The target was the bacterial proteasome lid subunit RPN8/RPN11, which contains a Jab1/MPN metalloenzyme (JAMM) motif.

Target sequence: MVKVSAEIIEQIKKHGEETYPEECCGVLIGKFSQDEKEIFEFLRIENSSESEKNRRFLITPENYLMAERYSREKNLDIVGFYHSHPDHPAKPSDYDREHALPFFSYFIVSVENGIAKEINSWVLKEDRSGFEFEEIEIKNKI

Starting minibinder sequence: MKKDYFEEAIKMLKGGPESDEEVIEFFEEHLEEFTEDEQDKLTYLILKRRGERFLEENKEEKNQ

The predicted pose of the binder on its target:
Amino acid sequence: MVKVSAEIIEQIKKHGEETYPEECCGVLIGKFSQDEKEIFEFLRIENSSESEKNRRFLITPENYLMAERYSREKNLDIVGFYHSHPDHPAKPSDYDREHALPFFSYFIVSVENGIAKEINSWVLKEDRSGFEFEEIEIKNKI
Amino acid sequence: MKKDYFEEAIKMLKGGPESDEEVIEFFEEHLEEFTEDEQDKLTYLILKRRGERFLEENKEEKNQ
């Protein structure tokens, strides 16, 4: 299970709408304890997606290092990632499975005809055989 | 003699929890000394170990 504020969910959806028809992506930052993730912040990754670089596991090594520095400065951890699926369901693809890692939460936002519809969270099984649906719990406002 | 920074980073990845931060700092410090392929591999391996570490720690907490 993953806890996140409604505000963060709406901002991630907005990011997907802003990049439509291109995929957006970003990093989920928070804490993990006792089988529960809590997301406190997210980072948008400005992806130059005009080449094959959008096929890499993570956006770029530089963006990864930036996210790590940011997380350390705040005493938080990278606990997941998000990306949008323009005109496709909020479900993992074979490409997503081939590039994902166990543990991390993968938020996928479906953006249909420029409008964000659904956001789901997925976690890759430890044997990498497939994703499991992860329940998103919307945090009450402080 | 030129140092093999990639081999050194791989050795750090096999270390304990304290080396988790060390390898990230080493990667960042020597970023330009790695090929693009080495950079991609290190990014993947560091994240993979981070996830494994979290899962290991969570199992230990439950077994305590």

All structures and outcomes here came from computational prediction, and none was measured in an experiment.

## Mutant 1: K62Y

K62Y was predicted to diminish binding relative to the starting design, which served as the first reference. On binder helix 3, K62 had formed a salt bridge with target D35, whereas the tyrosine found no stable partner. Losing that charge pair was the likely cost, although binder F54 and N58 also lost packing against target F103 and F32, respectively.

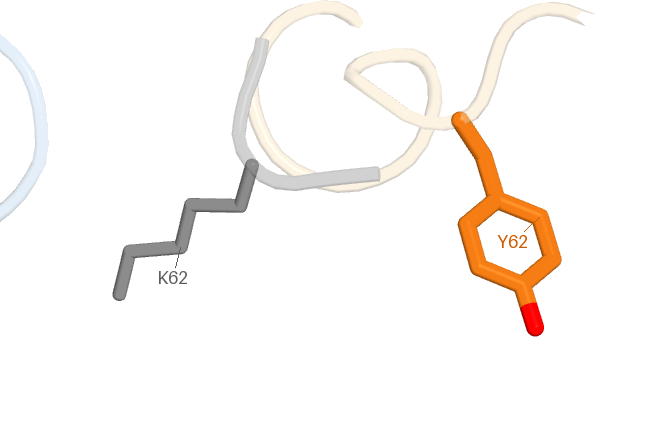
K62Y, with the old side chain in gray overlaid on the new pose and the new one in orange; target residues, blue in other close-ups, were too distant to draw. In every panel, a dashed line is a polar contact in that particular model; the text goes by what most predictions agree on, which may be fewer bonds.

## Mutant 2: E25D, L31M, G51Q

Together, E25D, L31M and G51Q were predicted to diminish binding sharply. On binder helix 2, D25 kept the salt bridge to target R72, and M31 reached target P61 and E62 as well as L65. On helix 3, Q51 packed against target P102, F103 and F104 and hydrogen-bonded to the P102 backbone, where glycine had made little contact. Binder K48, L55 and N58 all lost some packing, so the added bulk may have disturbed helix 3, but no change was isolated.

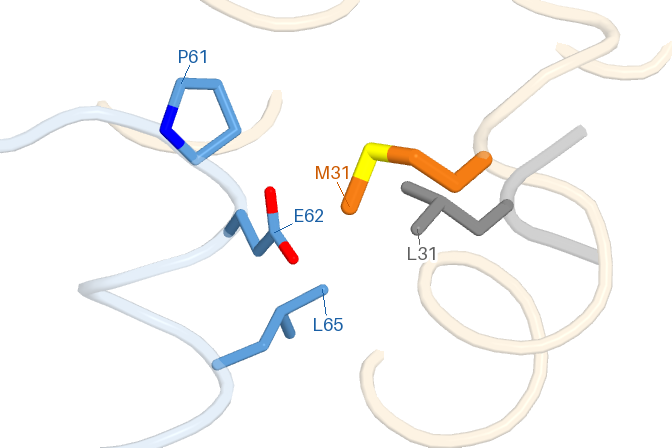
L31M beside target P61, E62 and L65.

## Mutant 3: I24D, E61N

The pair I24D and E61N diminished predicted binding. Binder I24, on helix 2, had rested against target E68. Aspartate gained a hydrogen bond to target Y64 and a salt bridge to R72, but put a negative charge beside E68, which may have outweighed both. Binder position 61 only grazed target Q34 before and after.

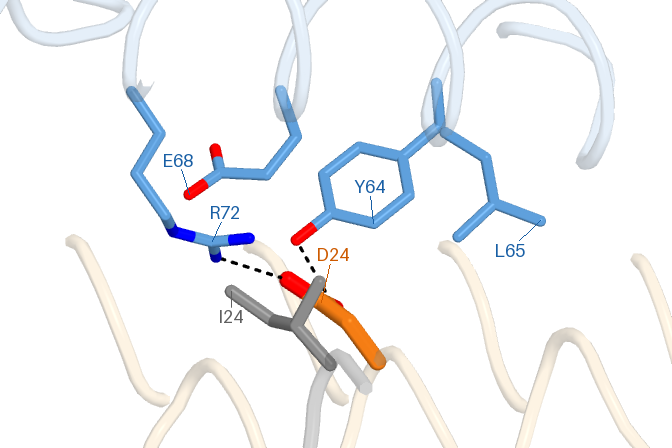
I24D among target Y64, L65, E68 and R72.

## Mutant 4: F54Y, K62E

Combining F54Y with K62E was predicted to diminish binding. Binder F54, on helix 3, had lain against target F32, D77 and F103, and tyrosine retained only F32. Reversing the charge at binder position 62 removed the salt bridge to target D35, and binder N58 lost its hydrogen bonds there too. This end of the helix appeared to have loosened.

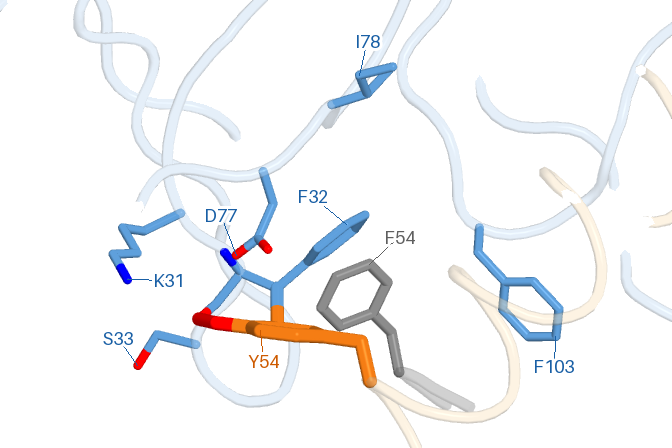
F54Y with target K31, F32, S33, D77, I78 and F103.

## Mutant 5: Q39L, L47A, F54L

Q39L, L47A and F54L, all on helix 3, greatly diminished predicted binding. Binder L47 had sat among target F57, Y64, F81 and F104, while alanine reached only Y64 and F104. Binder L54 no longer touched target F32, and L39 kept the contact with target P61. Poorer coverage of aromatic surface was a plausible cause.

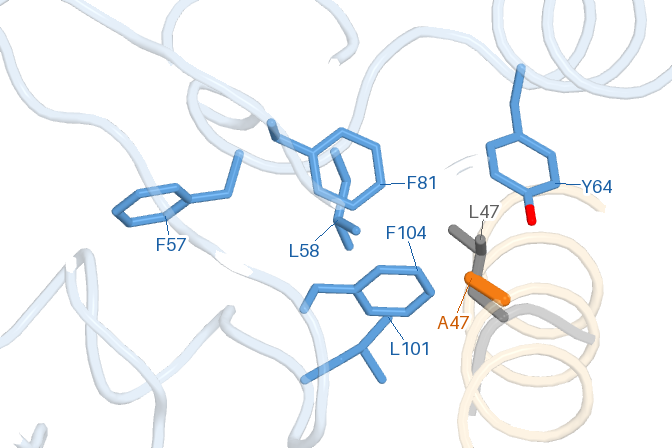
L47A with target F57, L58, Y64, F81, L101 and F104.

## Mutant 6: L31N, I46L, L47I

With L31N, I46L and L47I, binding was predicted to diminish. The polar N31 gave up the binder leucine's packing against target L65. The helix 3 changes looked milder: binder L46 still met target Y64, and I47 exchanged target F57 for L101. That made position 31 a reasonable but unproven suspect.

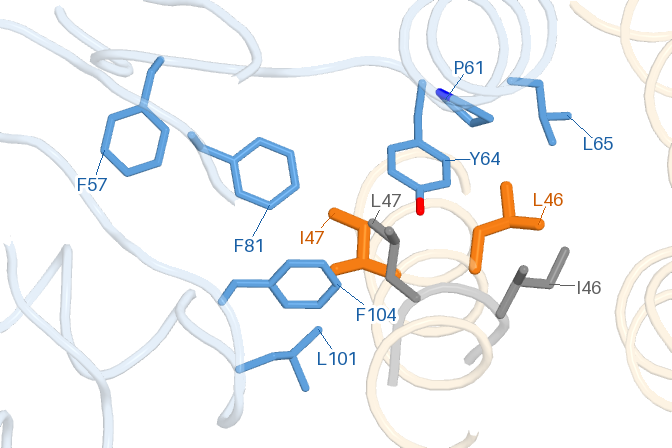
L47I and I46L near target F57, P61, Y64, L65, F81, L101 and F104.

## Mutant 7: I24Q, F27V, K48F

The set I24Q, F27V and K48F was predicted to diminish binding severely. In the reference, these binder positions had packed against target E68, L65 and L101, respectively. The mutant could not be placed reliably on the target, so there were no trustworthy new contacts to explain the loss.

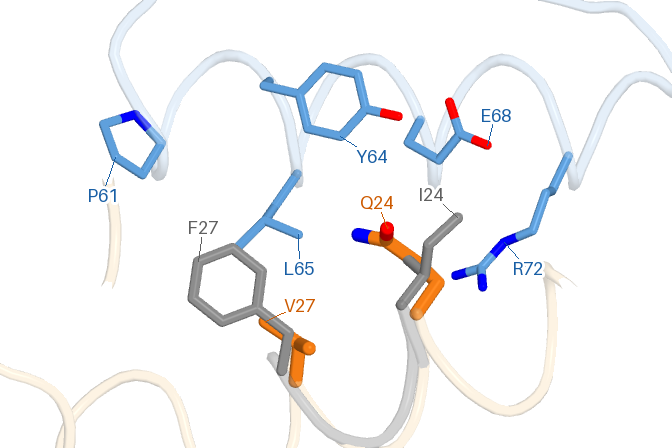
I24Q and F27V with target P61, Y64, L65, E68 and R72.

## Mutant 8: K48E

K48E alone was predicted to boost binding, and this mutant became the reference. Like lysine, the glutamate on helix 3 packed against target L101, but it also formed a salt bridge with target R128. The gain probably came from keeping an aliphatic stem against the leucine while offering the arginine an opposite charge.

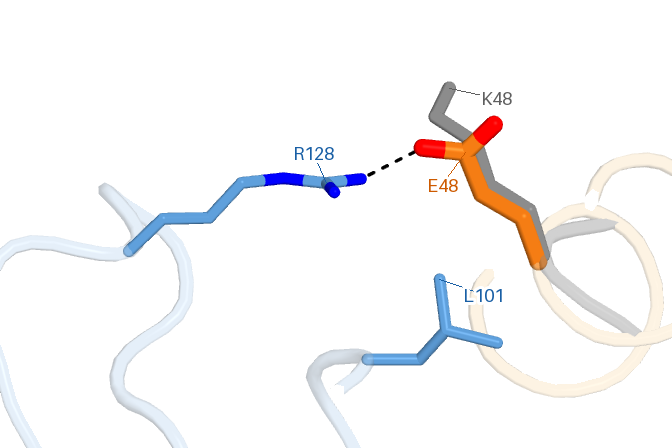
K48E beside target L101 and R128.

## Mutant 9: I24A, L31R, L55I

Adding I24A, L31R and L55I strongly diminished predicted binding. Binder R31 traded packing on target L65 for a salt bridge to E62, binder A24 met target L65 instead of E68, and binder I55 lost target E126. The binder shifted, taking its F27 and E28 off target L65. New salt bridges apparently could not make up for the disrupted hydrophobic seating of helix 2.

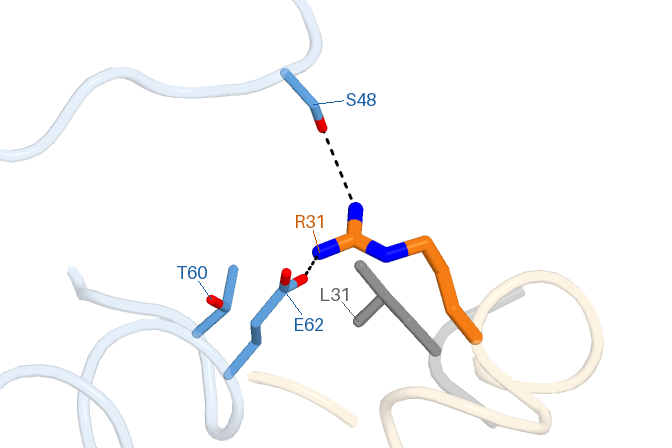
L31R, with the old binder overlaid on the new pose, near target S48, T60 and E62.

## Mutant 10: E21K, N58A

E21K with N58A left predicted binding essentially unchanged, and neither was kept. Binder position 21, on helix 2, only brushed target R72 with either charge. Binder A58 still packed against target F32 but lost the hydrogen bonds to Q34 and D35, suggesting that these added little, perhaps because water could replace them.

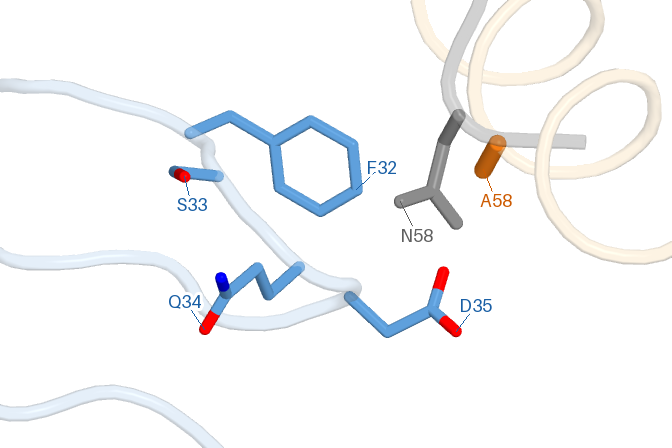
N58A beside target F32, S33, Q34 and D35.

## Mutant 11: L47I, N58Q

Predicted binding stayed about level with L47I and N58Q, so the reference stood. Binder I47 retained target Y64, F81 and F104 and added L101. Binder Q58 lost the hydrogen bonds to target D35, but still bonded to the Q34 backbone and packed against F32, Q34 and F103. Isoleucine thus seemed an acceptable substitute at 47, at least in this combination.

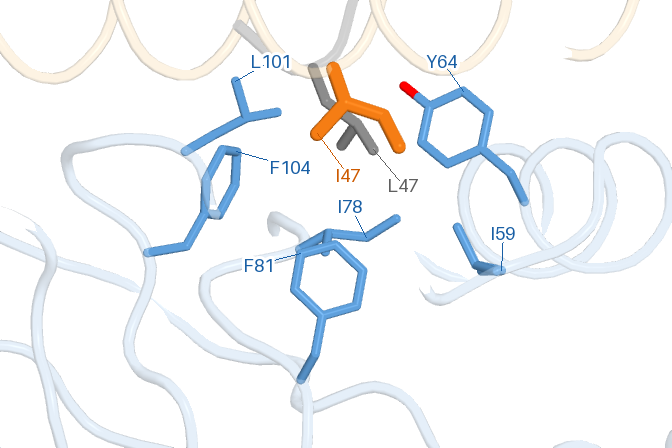
L47I among target I59, Y64, I78, F81, L101 and F104.

## Mutant 12: E25D, D40N, K59R

Together, E25D, D40N and K59R were predicted to boost binding, and all were carried forward. Binder D25 preserved the salt bridge to target R72. On helix 3, N40 packed against target P61 where aspartate had paired with target R55, and binder R59 just reached target E126, where lysine had lacked a stable partner. These contacts did not clearly explain the gain, though E25D now looked an unlikely sole cause of the loss in mutant 2.

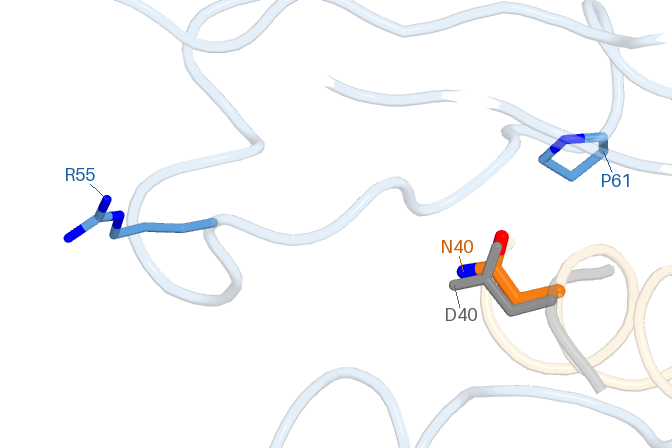
D40N with target R55 and P61.

## Mutant 13: I24V, L31F

The pair I24V and L31F boosted predicted binding and gave the next reference. Binder V24 maintained the packing against target E68, while F31 spread across target P61, E62 and L65, where leucine had met only L65. The broad ring was a plausible source of the gain, but was not tested alone. M31 had touched the same residues in mutant 2, so reaching them was no guarantee.

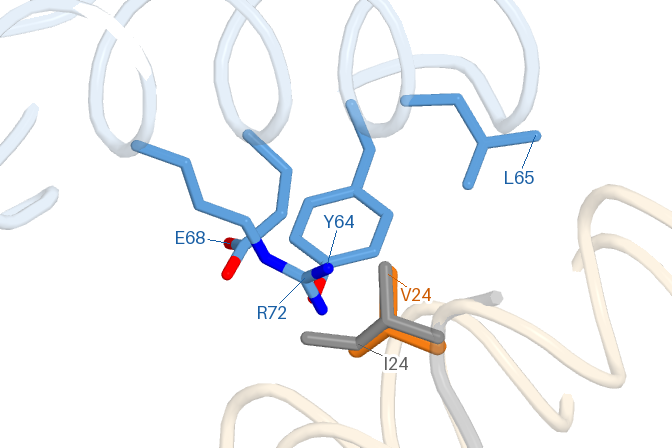
I24V among target Y64, L65, E68 and R72.

## Mutant 14: E21K

On its own, E21K made no appreciable difference to predicted binding and was not retained. In this reference, binder E21 packed against target R72 and made a backbone hydrogen bond with it. Lysine kept only the packing. As in mutant 10, the charge here seemed to matter little.

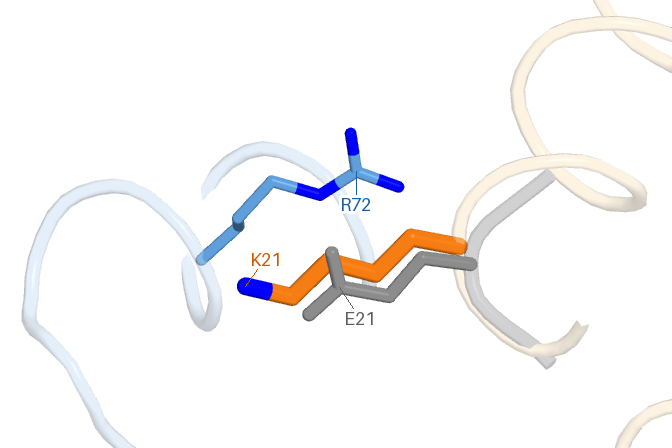
E21K beside target R72.

## Mutant 15: F27T, L55Q, R59H

F27T, L55Q and R59H were jointly predicted to diminish binding. The small, polar T27 lost the binder ring's contact with target L65. Binder H59 lost the salt bridge that R59 by now made with target E126, while Q55 stayed against target F103 and hydrogen-bonded to E126. That bond apparently did not offset the lost packing and charge pairing.

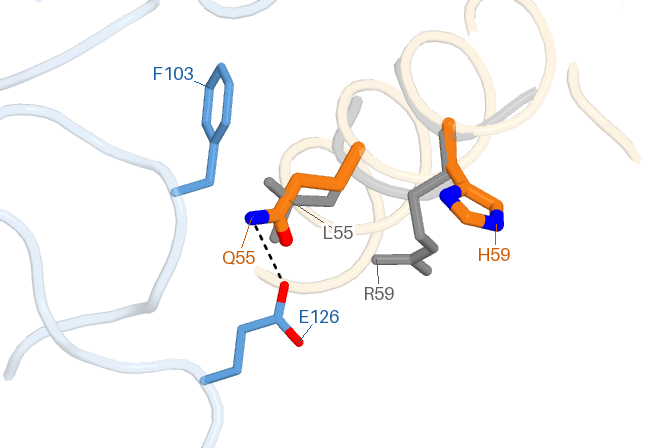
L55Q and R59H with target F103 and E126.

## Mutant 16: E28S, Q39L, F54Y

Introducing E28S, Q39L and F54Y diminished predicted binding. On binder helix 2, S28 still touched target L65, but the salt bridge to R69 became a hydrogen bond. Binder L39 stayed on target P61, and Y54 kept its packing and added a hydrogen bond to target D77. The lost charge pair offered one explanation, although Q39L and F54Y had each appeared in an earlier unfavorable mutant.

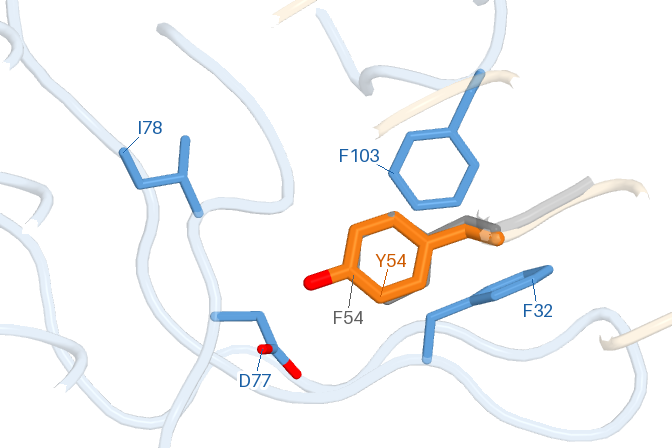
F54Y with target F32, D77, I78 and F103.

## Mutant 17: E61R

E61R was predicted to leave binding much the same and was not adopted. Near the end of binder helix 3, glutamate had skimmed target S33 and Q34, and arginine skimmed only Q34. The position was probably too peripheral for charge reversal to matter.

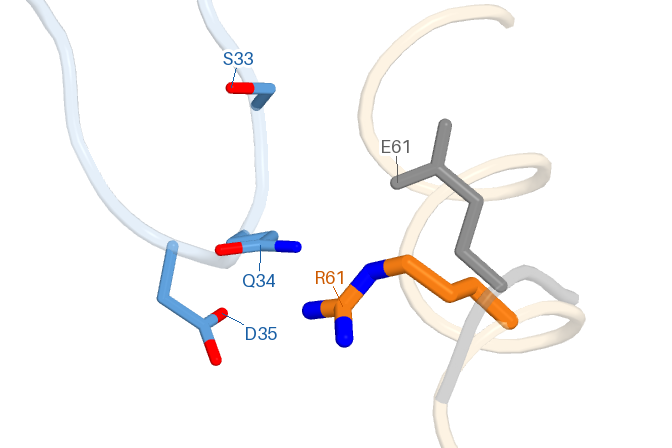
E61R near target S33, Q34 and D35.

## Mutant 18: E48R, N58P, K62L

With E48R, N58P and K62L, binding was predicted to diminish. Binder R48 lost the salt bridge to target R128, consistent with the preference for an acid seen in mutant 8. Binder P58 and L62 both lost contact with target D35, and binder R59 parted from target E126. Since alanine and glutamine had been tolerated at 58, any cost from proline more likely involved helix distortion than lost side-chain bonds.

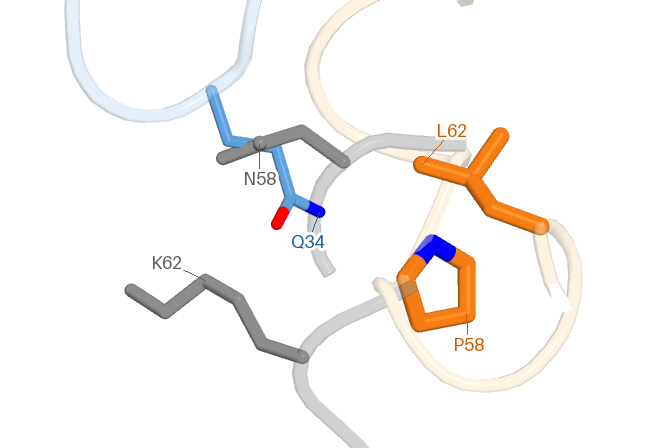
N58P and K62L, with the old binder overlaid on the new pose, near target Q34.

## Mutant 19: E21K, F31K, R50G

The combination E21K, F31K and R50G diminished predicted binding. Binder K31 gained a salt bridge to target E62 but no longer covered P61. Glycine at binder position 50 removed the salt bridge to target E68 and may have destabilized helix 3. Binder K21 still packed against target R72 and had been neutral alone, which pointed to the other changes.

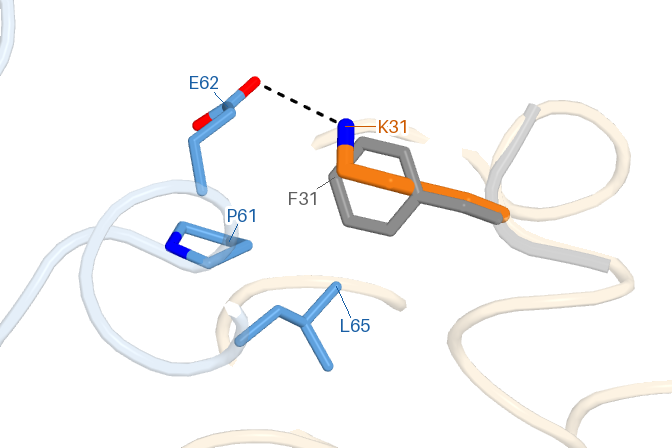
F31K beside target P61, E62 and L65.

## What the predictions favored

The best design was mutant 13, carrying I24V, E25D, L31F, D40N, K48E and K59R. Together these were predicted to boost binding greatly over the start, with a confidently modelled interface.

Final sequence: MKKDYFEEAIKMLKGGPESDEEVVDFFEEHFEEFTEDEQNKLTYLILERRGERFLEENREEKNQ

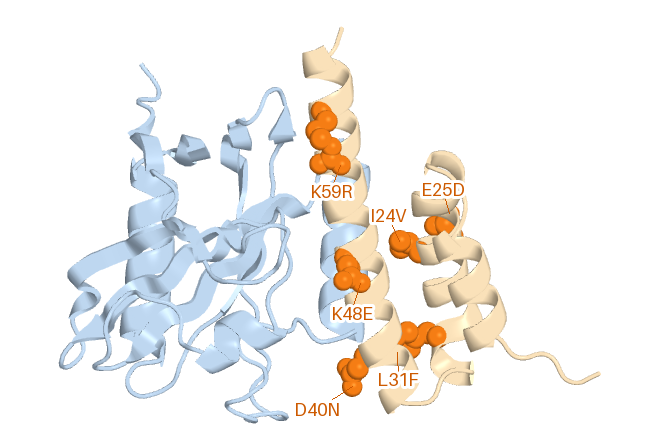
The final complex, with the target in pale blue, the binder in pale orange and side chains that differ from the start as orange spheres.

The predictions favored substantial hydrophobic side chains along both contacting helices. Binder F27 and F31 covered target L65, with F31 extending to P61. Leucine or isoleucine at binder position 47 fitted against target Y64, F81 and F104, and binder F54 and L55 covered target F103. Valine or isoleucine suited position 24.

Around this packing, the favored charges complemented the target. The clearest case was binder E48 opposite target R128, followed by binder K62 opposite target D35, both supported by single changes. The best design also placed acids at 25 and 28 against target R72 and R69, and arginines at 50 and 59 against target E68 and E126. Binder positions 21 and 61 tolerated charge reversal, and 58 accepted alanine or glutamine.

The things to avoid were inferred mostly from combined changes, and so were less certain: an acid at 24, polar or charged residues at 31, smaller side chains at 27 or 47, replacement of F54, and glycine at 50 or proline at 58. Overall, the predictions favored adding a charge pair where the existing hydrophobic packing stayed intact.